Side-chain replacements in a minibinder for a TetR family regulator

An arginine projects from a helix of the target, a TetR family transcriptional regulator from Actinomycetes, and hydrogen bonds to the backbone of a 63-residue, three-helix minibinder. Beside it lies a largely nonpolar site that receives the binder's third helix. All structures are computed, and each effect described here reflects how a predictive model rates the interface, with nothing measured.

Target sequence: MSSTTRDRILDALEGVLIERGPSAVTLESVAAAAGVSKGGLLYHFPSKGAMMTGLVRRLAERAEQEFAAARDSPEGVARFFLRTSVPGTVAEAELYWSVIAALRSKEGVPPEAAELIGRMFEQWSRLLHEELGDPVLAETIRLVGDGLYLSAIAGLPQPDPRLLERVLDRLTARADAARSSGGAGDGSEGAWA

Starting binder: SDREELDELFEELMRAMRRRRENGSEEDEEEIRRTKRKKLRVFKRSGALSSREYFFFVLFLIF

Computed backbone of the complex, before any changes:
Amino acid sequence: MSSTTRDRILDALEGVLIERGPSAVTLESVAAAAGVSKGGLLYHFPSKGAMMTGLVRRLAERAEQEFAAARDSPEGVARFFLRTSVPGTVAEAELYWSVIAALRSKEGVPPEAAELIGRMFEQWSRLLHEELGDPVLAETIRLVGDGLYLSAIAGLPQPDPRLLERVLDRLTARADAARSSGGAGDGSEGAWA
Amino acid sequence: SDREELDELFEELMRAMRRRRENGSEEDEEEIRRTKRKKLRVFKRSGALSSREYFFFVLFLIF
């Protein structure tokens, strides 16, 4: 999809945030960075708060594409979710604690942004429930994935990699079995170890 | 790969942030800005990267 004027403005907002920080964000600075008139910007975003909400909403729209990809994935939603819940590097705890603190206080973050993030995490739960049909298994997988992801970005200790591999293998084997019984009419064929 | 590049950029960002906290030089600030720009480009060009990770990165910028 080609870039829209809305997208150009939001890209400019990201640039101002990176180059000058959040205190430099104004209708004027973003309009200048986007190469649009103030009136053109106001047509899309009547305030700084509206621009910030728009940025978060654009991220939520991208998340919908990821949900669709997971739903259509031949590996299934459970494997997709667990695979994408393991970040590549351990984050500095100090950095992610300040992000978490800001989200809890909602200072500098539009109130709608926290709601959108919550809906993003909740949507994974819905996809898992839809695919697995076993609500305890779905919640188990969701909690494991969320726990892995949030602990990584918070800088908390990660599990031993070999033990984690065994955990994920067990969960995905259970998910595979549940997918088979949901889609194909299943006898009780496999034992979950 | 985009995953590997993102991991490296995250480590670069963390190191530069630590140095800024300790020393506060303009060189550290510029390195932070440059690393943030690179990370943003990787997130935007890759459809395979986690939306959760991208969300947290953008929220980090908003601070």

Each variant carries one replacement in the binder and is compared with the working design, the best sequence up to that point.

(1) Y54W enlarges binder Tyr54, which lies against target Leu59 and Arg62 from the third helix. The variant is predicted to bind far worse. No reliable complex emerges, so its contacts are unknown, but the wider indole may not fit the space that holds the tyrosine. Tyr54 stays.

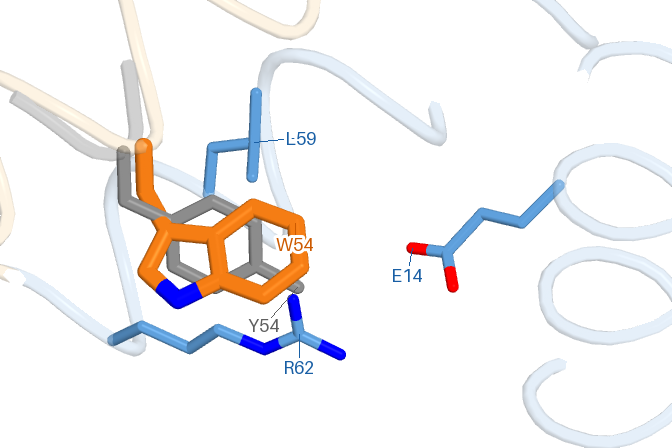
Y54W with target Glu14, Leu59 and Arg62; in the close-ups the old side chain is gray, the new one orange and target residues blue. Throughout, dashed lines are the polar contacts of just the one model drawn; the description keeps to bonds found in a majority of the models.

(2) R33W puts an aromatic ring in the second helix, where binder Arg33 touches target Ile18 and Glu19. Predicted affinity is much lower, and the binder's placement becomes uncertain. A flexible, positive side chain plausibly suits the acidic Glu19 better than a rigid, neutral one. The arginine is kept.

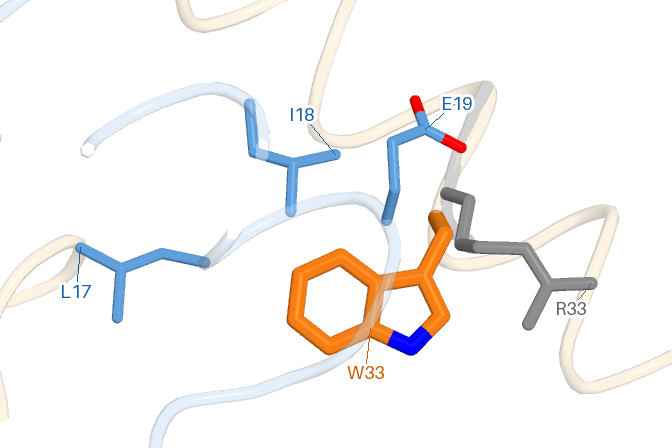
R33W laid onto the earlier design's pose, with target Leu17, Ile18 and Glu19.

(3) V58L adds one carbon to binder Val58, a third-helix residue in contact with target Leu55 and Leu59. This variant underperforms badly in silico and yields no dependable binding mode. Both side chains are nonpolar, which suggests that the problem is the length or shape of leucine. Valine remains.

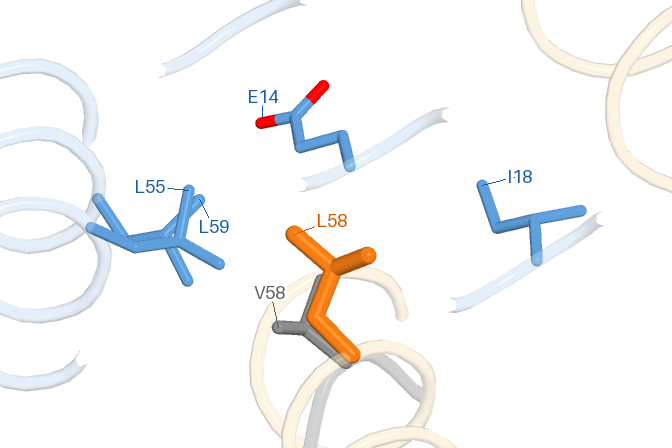
V58L with target Glu14, Ile18, Leu55 and Leu59.

(4) F56Y adds a hydroxyl to binder Phe56, whose ring sits among target Tyr96, Val99, Tyr149 and Ile153. It ranks far worse, with no trustworthy complex to inspect. The hydroxyl may crowd this pocket or be buried without a hydrogen-bonding partner. The replacement is dropped.

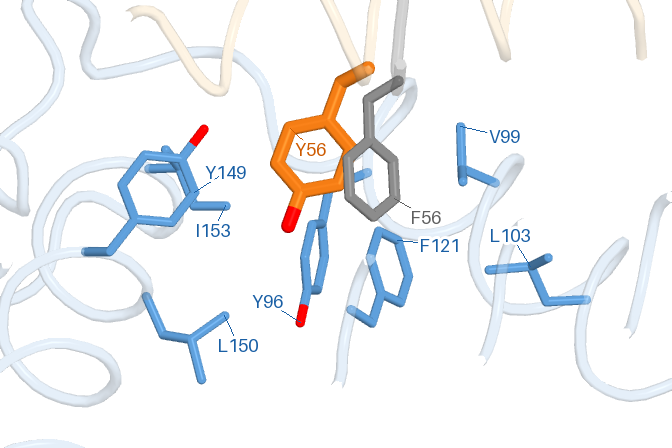
F56Y with target Tyr96, Val99, Leu103, Phe121, Tyr149, Leu150 and Ile153.

(5) L49I alters the loop before the third helix, where the backbone of binder Leu49 hydrogen bonds to target Arg62. Predicted affinity is higher. Ile49 keeps the same bond, while binder Arg37 loses touch with target Ile18 and binder Leu59 with target Ile117. These contacts do not explain the gain, although a β-branched residue might steady the loop. L49I enters the working design.

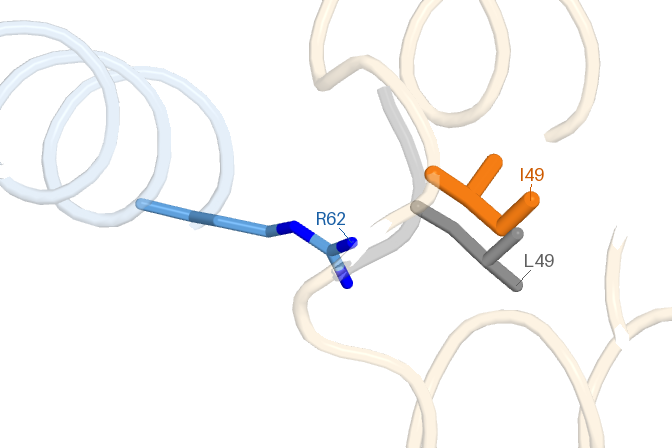
L49I with target Arg62.

(6) S51V removes the hydroxyl of binder Ser51, which starts the third helix, touches target Ala63 and bonds to target Glu66 through both side chain and backbone. The variant ranks about the same. Val51 retains the backbone bond and rests against target Arg62, Ala63 and Glu66, so added packing may offset the lost side-chain bond. The backbone bond to Arg62 also passes from binder Ile49 to Lys44. Serine is retained.

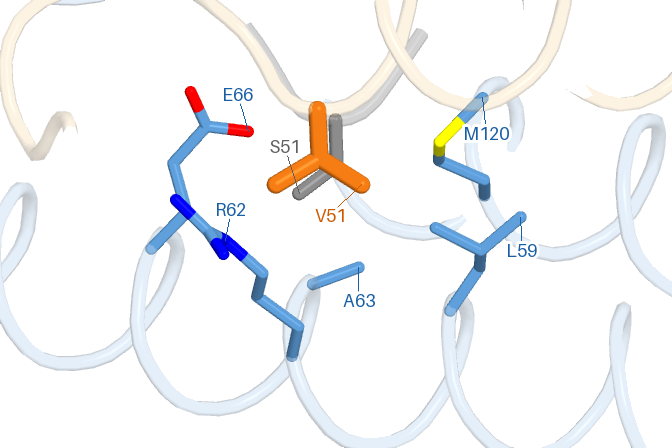
S51V with target Leu59, Arg62, Ala63, Glu66 and Met120.

(7) R52Q shortens and neutralizes binder Arg52. This third-helix residue reaches among target Phe81, Met120, Phe121 and Tyr149 and hydrogen bonds to Ser85 and the Thr84 backbone, while its own backbone bonds to Tyr149. The variant is predicted to bind much worse and has no well-defined position on the target. Glutamine probably cannot span the nonpolar wall and still reach the polar groups beyond it. Arg52 stays.

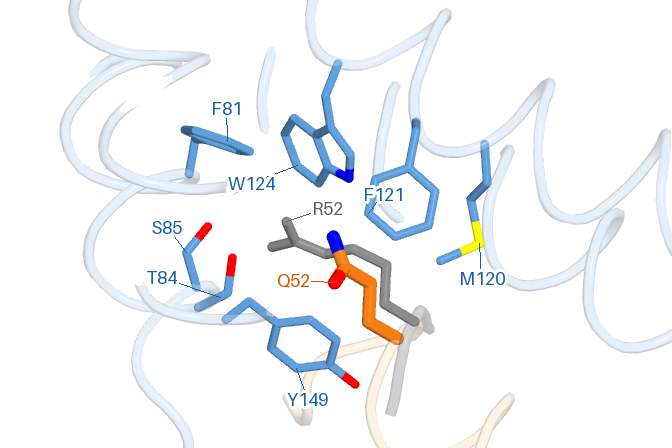
R52Q with target Phe81, Thr84, Ser85, Met120, Phe121, Trp124 and Tyr149.

(8) G in place of F at binder position 56, F56G, removes a ring that now contacts target Ile117 as well as Tyr96, Val99, Tyr149 and Ile153. Predicted affinity is far lower, and the complex cannot be modelled with confidence. Glycine would leave the pocket empty and could also loosen the helix. Phenylalanine is kept.

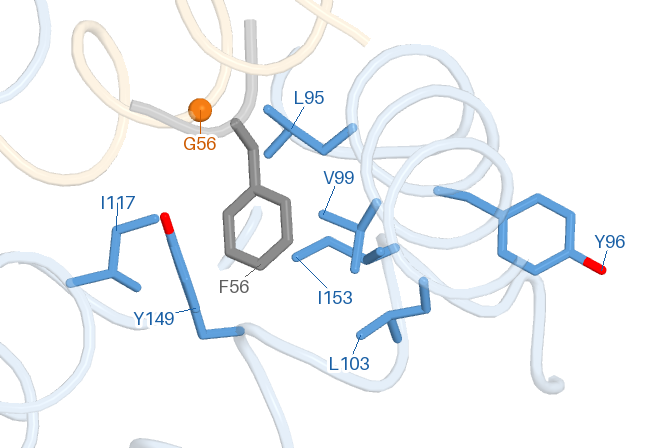
F56G with target Leu95, Tyr96, Val99, Leu103, Ile117, Tyr149 and Ile153.

(9) I62M gives a longer, unbranched side chain to the end of the third helix, where binder Ile62 touches only target Met52. The variant outperforms the working design in silico. Met62 keeps that contact and extends to target Leu55 and Pro110. Elsewhere, binder Arg52 gains a salt bridge to target Asp146 and contact with Ile117, and binder Leu59 meets target Val109. Methionine seems to fill this nonpolar recess more fully and may reseat the helix. It is carried forward.

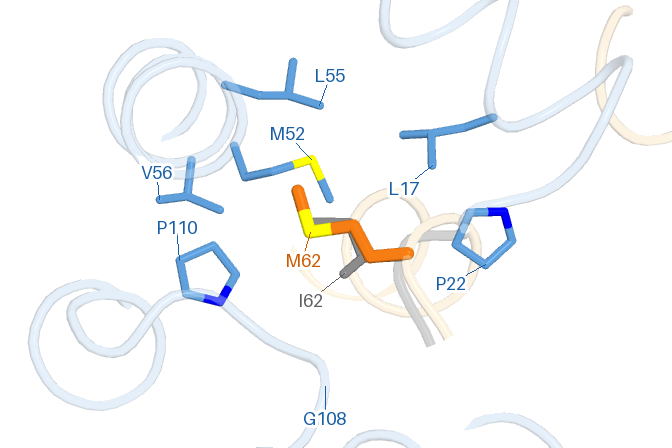
I62M with target Leu17, Pro22, Met52, Leu55, Val56, Gly108 and Pro110.

(10) F60S trades a ring for a small polar group at binder Phe60, a third-helix neighbor of target Leu95. Predicted affinity is essentially unchanged. Ser60 still touches Leu95 and also meets target Tyr96, with small gains and losses of contact elsewhere. The ring apparently contributes little, but serine offers no advantage and is not adopted.

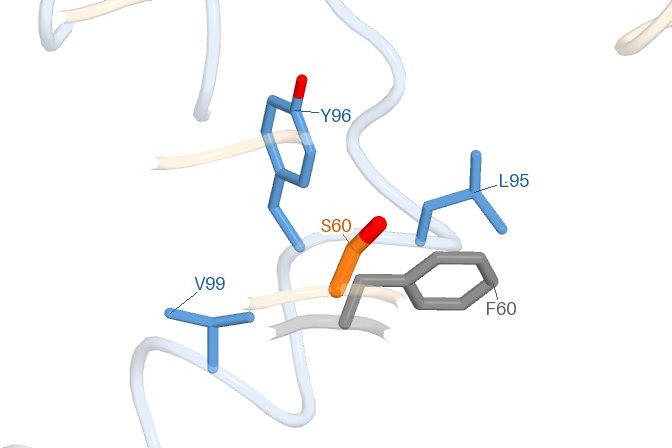
F60S with target Leu95, Tyr96 and Val99.

(11) R3S shortens binder Arg3, which touches target loop residue Gly88 from the start of the first helix. The variant ranks worse. Ser3 makes no consistent contact, and binder Asp7 now lies near the like-charged target Glu92. Salt bridges from binder Arg21 to target Glu94 and from binder Arg52 to target Asp146 are lost. Arg3 may help position the first helix and offset nearby negative charge, so it remains.

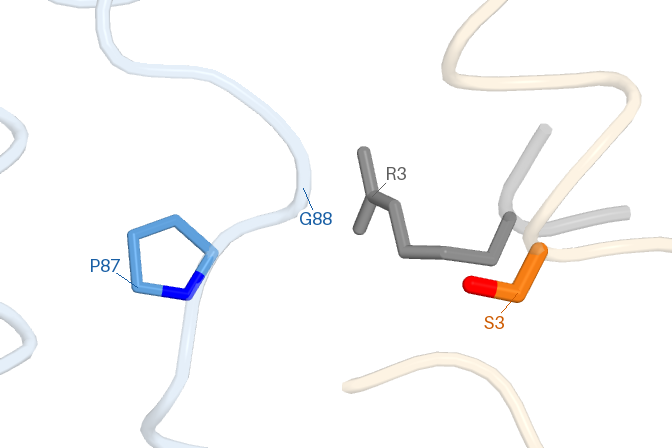
R3S with target Pro87 and Gly88.

(12) F63L changes the binder's last residue, Phe63, which lies against target Ser98 and Ala102. The variant is predicted to bind better. Leu63 holds both contacts and adds target Val99, Gly108 and Val109, while binder Phe10 gains target Tyr96 and binder Phe56 gains target Leu103. The smaller side chain probably settles more closely between the target's helix and loop. F63L joins the working design.

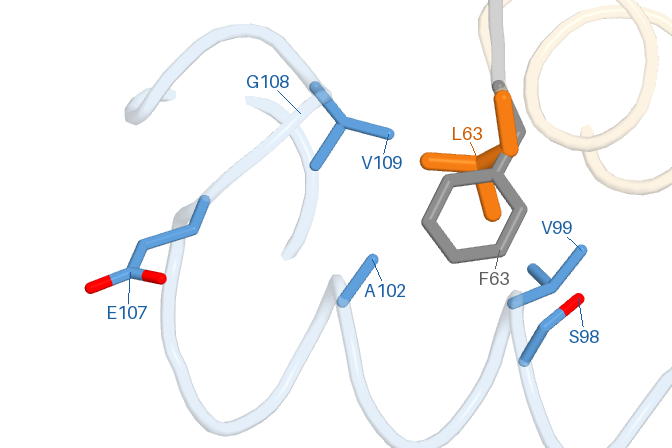
F63L with target Ser98, Val99, Ala102, Glu107, Gly108 and Val109.

(13) E53S shortens binder Glu53, which lies along target Tyr149 and bonds to it through the backbone of the third helix. The variant underperforms in silico. Ser53 makes a hydrogen bond to Tyr149 but no longer packs against it. Binder Arg52 shifts its contacts from target Ile117 and Met120 to Phe81 and Thr84. The longer glutamate may support both Tyr149 and the seating of Arg52, and it is kept.

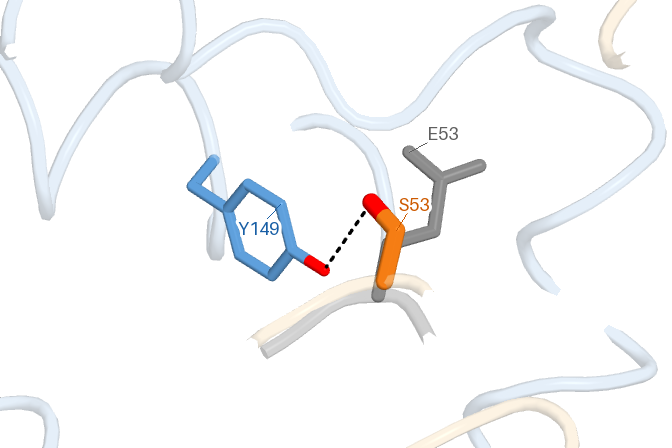
E53S with target Tyr149.

(14) F56M substitutes a flexible nonpolar chain for binder Phe56, now surrounded by target Tyr96, Val99, Leu103, Ile117, Tyr149 and Ile153. It ranks level with the working design. Met56 touches only Tyr96, Val99 and Ile117, yet that appears sufficient. Together with the tyrosine and glycine variants, this suggests that the pocket needs nonpolar bulk but not necessarily a ring. Phe56 stays.

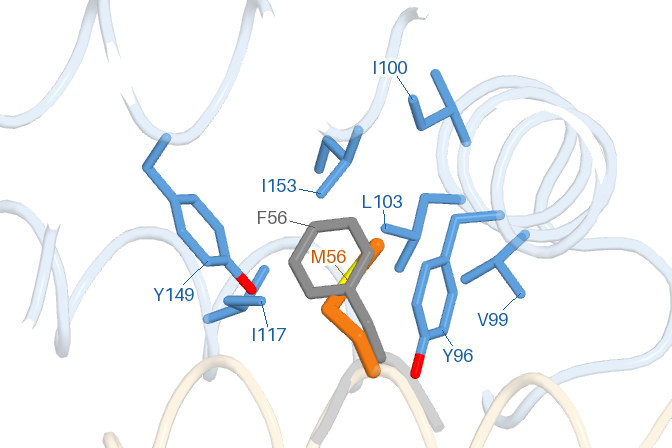
F56M with target Tyr96, Val99, Ile100, Leu103, Ile117, Tyr149 and Ile153.

(15) R37M removes the charge of binder Arg37, which forms a salt bridge from the second helix to target Glu19. The variant is predicted to bind about as well. Met37 contacts target Ile18 instead, so either the salt bridge is worth little or the nonpolar contact compensates. Arginine is retained.

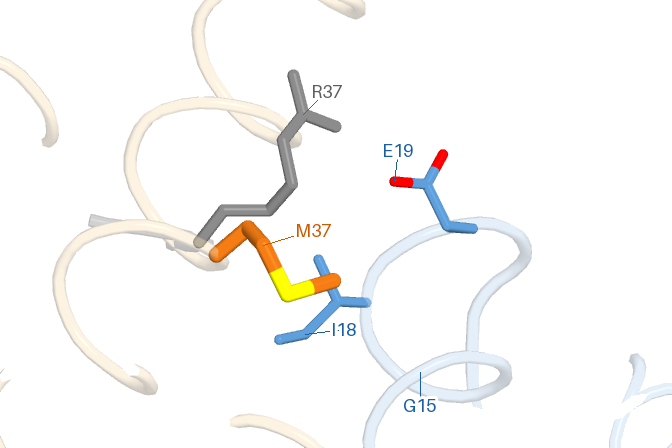
R37M with target Gly15, Ile18 and Glu19.

(16) S51V is tested again, now alongside Met62 and Leu63, with binder Ser51 still touching target Ala63 and bonding to Glu66. Predicted affinity holds steady. Val51 again keeps the backbone bond and exchanges the side-chain bond for contact with target Arg62 and Glu66, while binder Phe56 loses target Leu103. The exchange appears even, and serine stays.

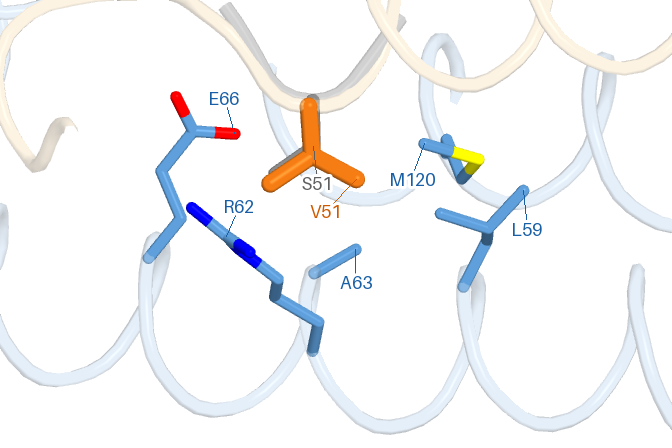
S51V with target Leu59, Arg62, Ala63, Glu66 and Met120.

The best design overall is variant 12, which combines L49I, I62M and F63L. It ranks far better than the starting binder, and its interface is predicted with confidence.

Final binder: SDREELDELFEELMRAMRRRRENGSEEDEEEIRRTKRKKLRVFKRSGAISSREYFFFVLFLML

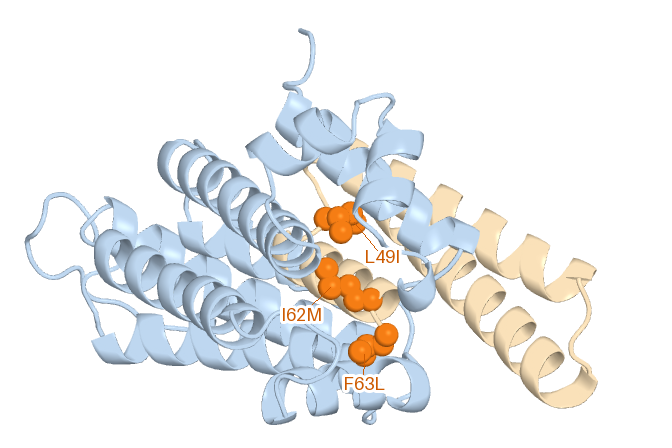
The final complex, with the target pale blue, the binder pale orange and side chains that differ from the start as orange spheres.

The predictions favor a binder whose third helix fits the nonpolar site closely. Binder position 52 calls for arginine, long enough to pass target Met120 and Phe121 and reach Ser85 and Asp146. Position 56 needs a sizable nonpolar side chain, phenylalanine or methionine, against target Tyr96 and Val99. Tyr54 and Val58 suit the surface around target Leu59, and Glu53 suits target Tyr149. At the end of the chain, the models prefer methionine at 62 and leucine at 63, both reaching the target loop that spans Gly108 to Pro110.

At the margins, the predictions favor isoleucine at binder position 49 and arginine at 3 and 33, whereas positions 37, 51 and 60 tolerate the replacements tried. They argue against enlarging 54 or 58, adding a hydroxyl at 56 or emptying its pocket, placing tryptophan at 33, and shortening the charged side chains at 3, 52 and 53.